Mutating a minibinder against N-acetylglucosamine kinase

The surface covered by the binder consisted of one face of a target helix, where glutamates flanked a strip of alanine, threonine and isoleucine, together with a short neighbouring helix and nearby loops. The target was N-acetylglucosamine kinase from Enterobacterales, and the binder was an 86-residue minibinder that met it mainly through helices 1 and 3. Nothing was measured at the bench; all structures and outcomes were computed.

Target sequence: MSTYRIGIDGGGTHCRGRLVDSQGNLLAECRGGTGNVYSHFESALAEVETVIIELFTLANIPLSRYEESALVAGLAGANVPSVLQRLAQWHIPGLRHKILSDVETACIGAHQGRPGTIFICGTGSQGANWDGHRFQLMGGWGFMLSDLASGAVLGHKALRLALLAHEKILTESPCTHHIMSTFQHNAERMLLWTQHAQPKDWAQYAKCIFDYALQNDPHALDLVKSCAAEAERMLNALMQDSQHDIALFGGMAKPLTPWLSTNLRQKLVEPKGDALDGAIHLAKQL

Starting binder: MSEEERAELAMELLRLIMRVIERMIERAEERREELSPEARKRLEEVKKRYSELYKEMKKSGSYRPYVDELTALFRELRDILKEAER

Modelled complex:
């Protein structure tokens, strides 16, 4: 039986760590650098190692007690097959550990280990379903290939419409006019902007698109309805025939909810915890 | 767990903290220009003590008696690196 449980969430910009005792009492928390093992494999693993040592240091627990611990780490990219092969060669001291992707630990945390679905829709998008035995993962392949129902894809589509309206290929609306005004109504300024734009830069337009949709702007309505249809498609694929609860995460979650079908809205629940809670929950089972 | 398995785990843990310390020293050296003169002096003292500990552990063939001092070096490096972040 493990005296200590360590949870790691490496899904955000900063890796987060938590150490609890056998009764679930919080002993320490800390943050490190990136936990993304796809883009920054070696530095992400180094941050996880540093976080583990820091947790025992902050808790004033002798490091020798690490051998009495169970560890679960949810790391961005850990579901990619090539990364899994590299992770299998990573030697982490401790008899009991498991490494999962961040979306898997988030799914466990959101539903407290019960069967359920999550869909993360922020700058990008990704989903997971947990049926009690296996995860099904969908999305998360990046802005260029994936990210259905994300702020970045929504913004990208919106800017393309705004340029079409500027060129009089489409009828202008207040939404498309507003978007072009942020480029001083100049197509070349828009072009130059796109050359260095990151997904987060595209996603900044999501809020105004939802605002204009609420004002019945015809282009904004089309964009938001298309976005909701993408979310619906992802959720239906993740859930298949299940009737489990759904938790939405990310900045798109609340704005998108009114546009989803009644069937899906009826299954929405507030997340009961986050990825770090999920990692700790799984560590209790090791 | 057998005593042999426990001893192996303890050695692996010590190698882990040493790896972490070595990376922290390297990181602090990369950011040396951002450190105060006092922090640079502390970094040199940490580097010297770590080198001495490394040699002592190699000679003895045992790592367990040095856990407290390795943990102290980790704490010092953490503090040094935090000053560089300001």

Each variant was built from, and compared with, the current lead, meaning the best design up to that point. All mutations were in the binder.

The first variant combined L16E and R19H in helix 1. L16 had rested against target E49 and P93, and R19 had formed a salt bridge with E49. Relative to the starting design, the pair made a far poorer predicted binder and was dropped. The variant could not be placed reliably on the target, so its contacts were unknown. Plausibly, it suffered from putting a negative charge beside E49 while removing a positive one.

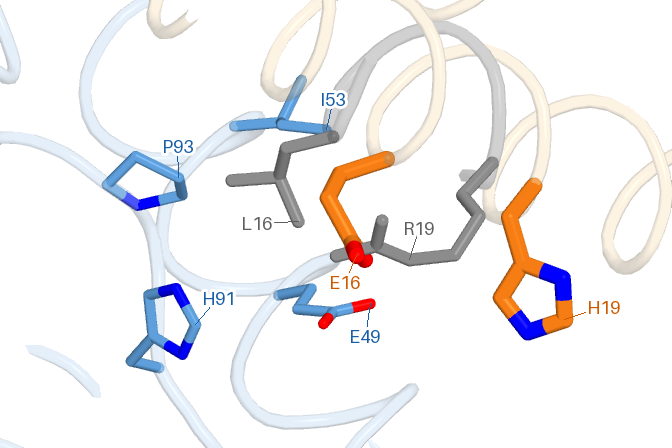
L16E and R19H near target E49, I53, H91 and P93, with old side chains in gray, new ones in orange and target residues in blue. Only one of the repeated predictions is pictured each time, with dashes for its possible hydrogen bonds; only those that persist from model to model count as bonds in the text.

R19E and R27K altered helix 1 arginines that had paired with target E49 and E47, respectively. In short, predicted binding was worse. K27 kept the bridge to E47, whereas E19 sat close to the like-charged E49, and binder M1 lost contact with target L95. Repulsion at position 19 seemed the likelier cause, although it was not tested alone.

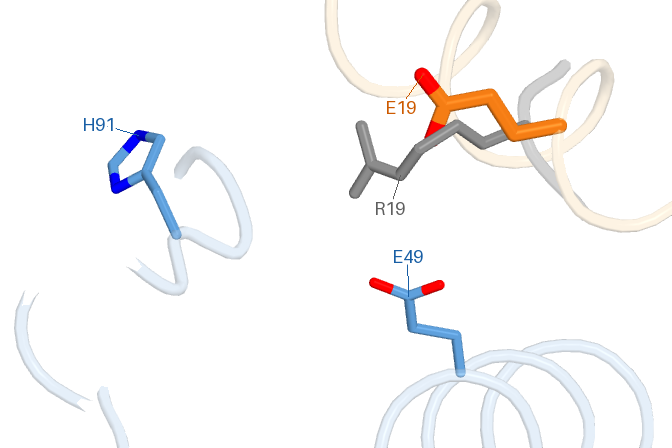
R19E beside target E49 and H91.

L9A came with R78W. L9, in helix 1, had lain against target E67, P93 and G94, while R78, in helix 3, had bridged to target E54. With these mutations the complex was expected to form far less readily. A9 only grazed E67, W78 leaned on target T50 and E54 without a charge pair, and the M1 contact was again missing. Lost nonpolar cover, the lost bridge or the bulk of tryptophan could each have contributed.

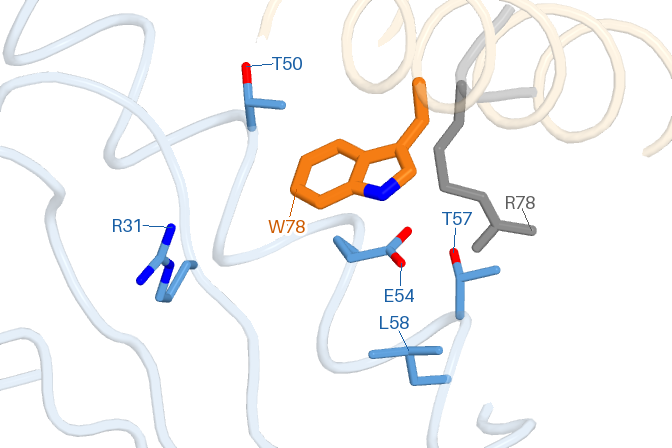
R78W among target R31, T50, E54, T57 and L58.

R19Y and R78K replaced arginines that had formed salt bridges with target E49 and E54. This variant was predicted to associate far less readily than the current lead. No trustworthy bound arrangement emerged. Since lysine retained a positive charge and tyrosine did not, position 19 was the more natural suspect, but no contacts were available to confirm this.

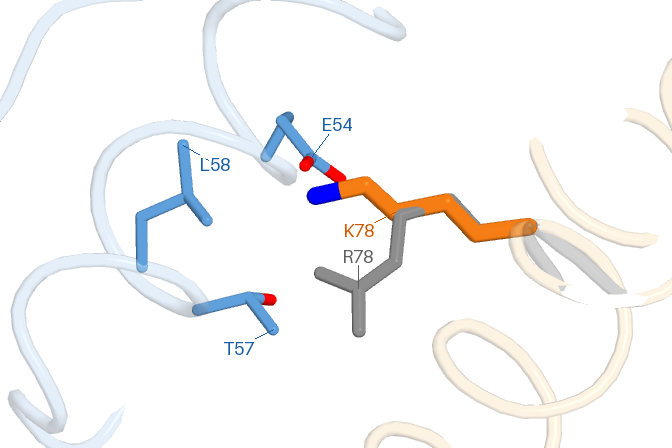
R78K near target E54, T57 and L58, with the variant laid onto the earlier design's pose.

R23L changed a single helix 1 residue, which had touched target A46 and paired with E49. Compared with the current lead, still the starting design, it gave a poorer predicted binder. L23 retained only the A46 contact, while binder M1 and L16 lost their contacts with target L95 and P93, respectively. Leucine apparently gave up a polar interaction and supplied nothing in return.

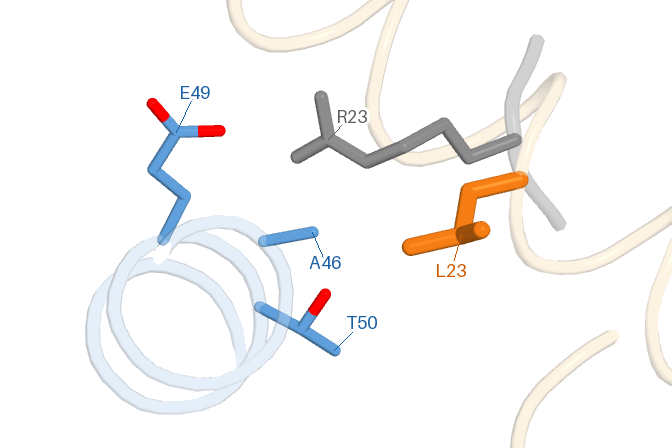
R23L beside target A46, E49 and T50.

R23Y and R78M replaced that same arginine and the one bridging to target E54. The prediction was better binding, and this variant became the current lead. Y23 spread across target S43, A46 and E47 and hydrogen-bonded to E47, while M78 lay against target E54 and L58. Binder M24 gained contact with target T50, although binder M1, L13 and L16 lost touch with target L95, L63 and P93, respectively. Tyrosine's broad ring and hydrogen bond may have repaid the lost bridge, but its share could not be separated from methionine's.

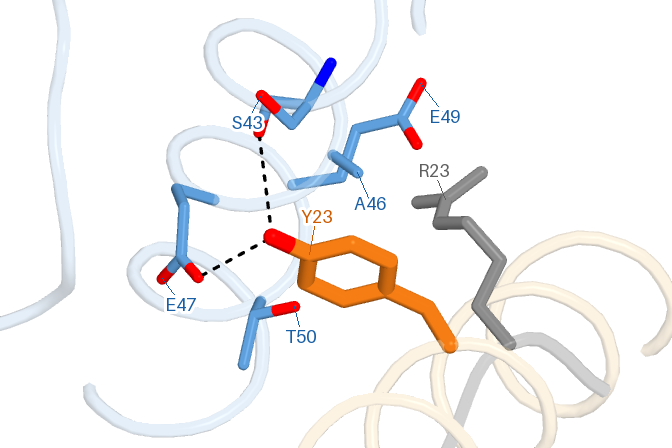
R23Y with target S43, A46, E47, E49 and T50.

Y23R and R27K exchanged the tyrosine covering target S43, A46 and E47 and the arginine paired with E47. The modelled complex formed less readily, so neither was kept. R23 returned to A46 and its bridge with target E49, K27 maintained the bridge to E47, and binder M24 left target T50. With the charge pair at 27 intact, the loss of tyrosine was the more probable explanation.

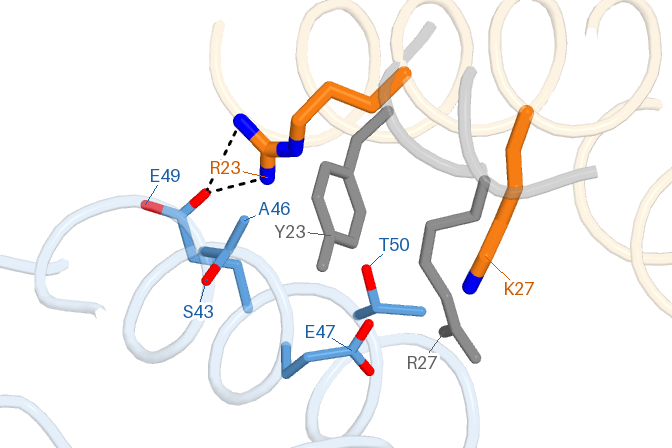
Y23R and R27K with target S43, A46, E47, E49 and T50.

R6K and R27Y both lay in helix 1, where R6 had just brushed target E67 and R27 had bridged to target E47. The variant was expected to associate much less readily than the current lead. Neither new side chain held a steady contact with the target. Because R6 had touched so little, the result suggested that the positive charge at 27 mattered.

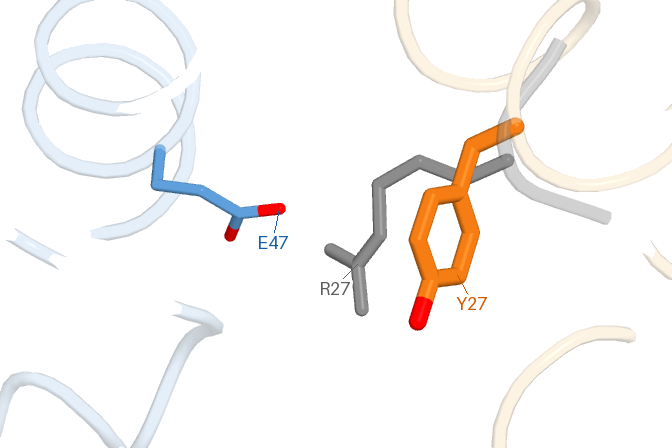
R27Y beside target E47.

V67F changed only a helix 3 valine that had made no lasting contact with the target. Relative to the current lead, it made a better predicted binder and was carried forward with Y23 and M78. F67 just reached target L63. The larger nonpolar side chain may have begun to cover that leucine, though so light a contact explained the gain only in part.

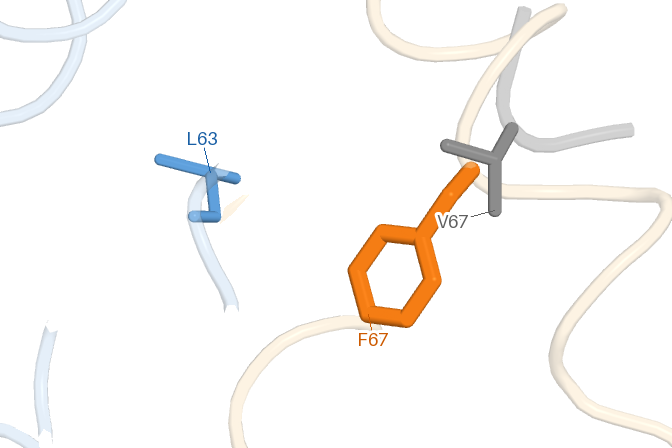
V67F beside target L63.

Y23I and F67E replaced the binder's tyrosine on target A46 and E47 and its phenylalanine near target L63. The computed verdict was worse binding. I23 merely skimmed A46, without the hydrogen bond to E47, and the new glutamate made glancing contact with target L63 and S64. Reduced coverage at 23 and a charge beside a leucine were both plausible costs.

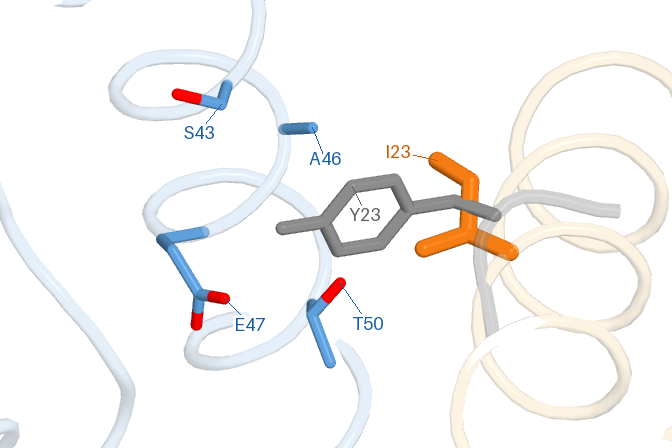
Y23I with target S43, A46, E47 and T50.

L9Y was paired with Y23H. L9 had rested on target E67 and P93, and Y23 on target A46 and E47. After these mutations the complex was predicted to form less readily. Yet Y9 hydrogen-bonded to the target backbone at S64 and E67 and touched P93 and G94, while H23 preserved tyrosine's contacts, including the hydrogen bond. The contacts did not explain the decline.

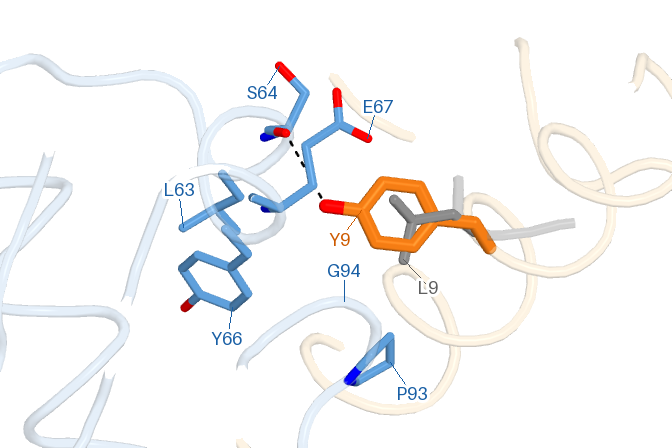
L9Y among target L63, S64, Y66, E67, P93 and G94.

L9I and Y23M revisited the leucine on target E67 and P93 and the tyrosine on target A46 and E47. In the prediction, this variant associated less readily than the current lead. I9 shifted to target P93 and G94, and M23 touched only A46. Binder L16 and M24 also lost contact with target I53 and T50, respectively. Methionine's failure to engage E47 may have mattered, as may isoleucine's different shape.

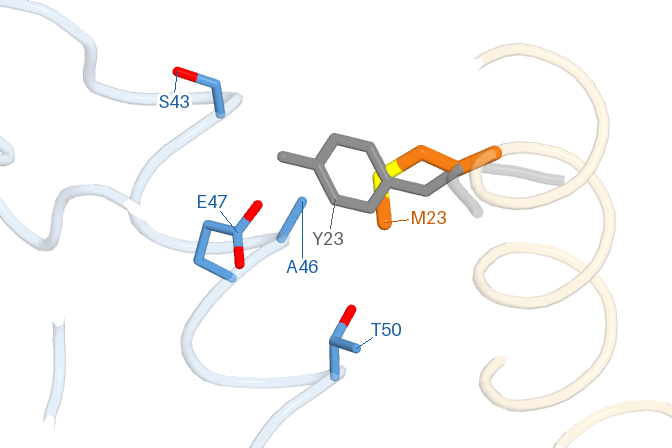
Y23M with target S43, A46, E47 and T50.

M24N and R27K sat about a turn apart on helix 1. M24 had leaned on target T50, and R27 by now made only faint contact with target E47. Together the mutations made a better predicted binder, which became the current lead. N24 hydrogen-bonded to T50, K27 formed a salt bridge with E47, and binder M78 traded target L58 for T50. An amide facing a hydroxyl and a renewed charge pair both seemed to suit this polar patch, but neither was isolated.

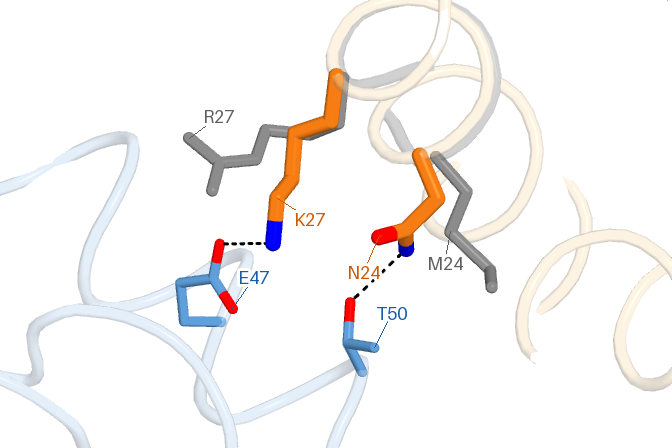
M24N and R27K facing target E47 and T50.

T71H and M78Y altered helix 3, where T71 had grazed target T57 and M78 had covered target T50 and E54. Binding came out worse in the prediction. H71 gained a hydrogen bond to T57, but Y78 touched only E54. Binder R75 lost its hydrogen bond to the T57 backbone, binder K82 its bridge to E54, and binder L16 its contact with target I92. The rigid rings may have unsettled the surrounding fit.

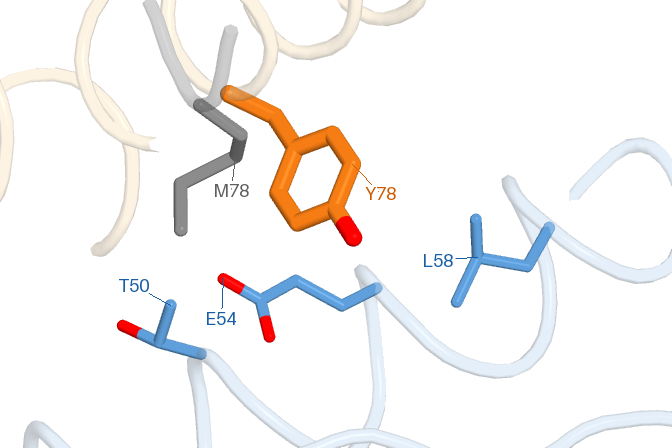
M78Y beside target T50, E54 and L58.

M1R and D79Q changed the binder's first residue, which had lightly touched target E67 from a loop, and a helix 3 aspartate with no steady target partner. The complex was expected to form about as readily as before, and the current lead stayed. R1 made a salt bridge with E67, while Q79 remained unengaged. A bridge from a presumably mobile, exposed chain end may have been worth little.

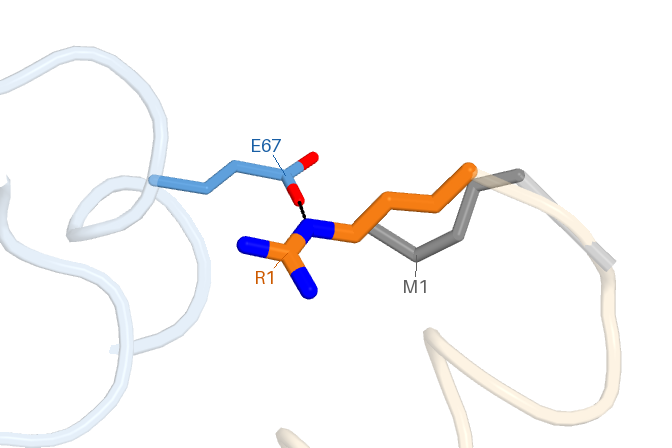
M1R beside target E67.

Y23R and M78R restored the starting arginines in place of the tyrosine on target S43, A46 and E47 and the methionine on target T50 and E54. The variant was computed to associate less readily than the current lead. R23 touched only A46, whereas R78 kept methionine's contacts and added a bridge to E54. This again pointed toward the loss of tyrosine, without proving it.

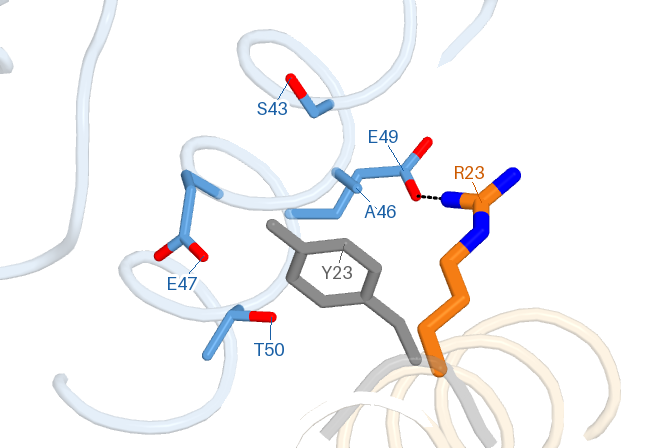
Y23R with target S43, A46, E47, E49 and T50.

The best design overall carried R23Y, M24N, R27K, V67F and R78M. It was predicted to bind far better than the starting design, and its interface was modelled with confidence.

Final binder: MSEEERAELAMELLRLIMRVIEYNIEKAEERREELSPEARKRLEEVKKRYSELYKEMKKSGSYRPYFDELTALFRELMDILKEAER

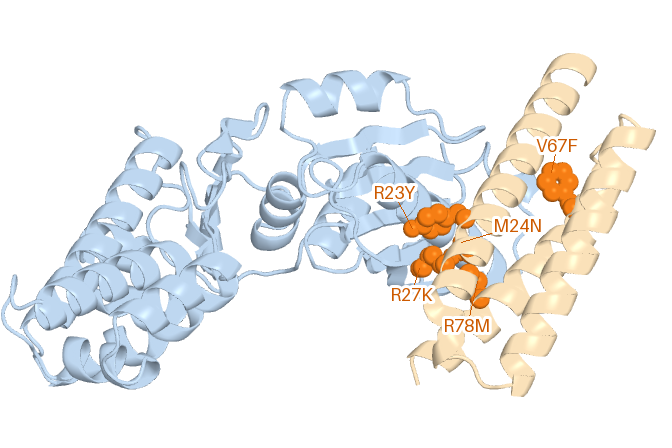
The whole final complex, with the target in pale blue, the binder in pale orange and side chains that differ from the start as orange spheres.

Taken together, the predictions favored a nonpolar centre bordered by polar and positive groups. Binder L16, I17, V20 and F74 gathered around target I53, while binder L9, L13 and L16 covered target P93, though of these only positions 9 and 16 were varied. Phenylalanine at binder position 67 extended this surface to target L63 and was the only gain traced to a single mutation. Along the acidic helix, binder R19, K27 and K82 paired with target E49, E47 and E54, respectively, and binder R75 hydrogen-bonded to target T57 and N60. The preferred design also had tyrosine at 23 to cover target S43 and A46 and bond to E47, a small amide at 24 for target T50, and flexible methionine at 78 across T50 and E54.

The predictions argued against acidic residues near target E49, removing the positive charge at 19 or 27, purely nonpolar side chains at 23, replacing leucine at 9, and large rings at 78, although most of this evidence came from paired mutations. Extra hydrogen bonds or salt bridges did not reliably improve predicted binding, and the favored design combined them with an intact nonpolar centre.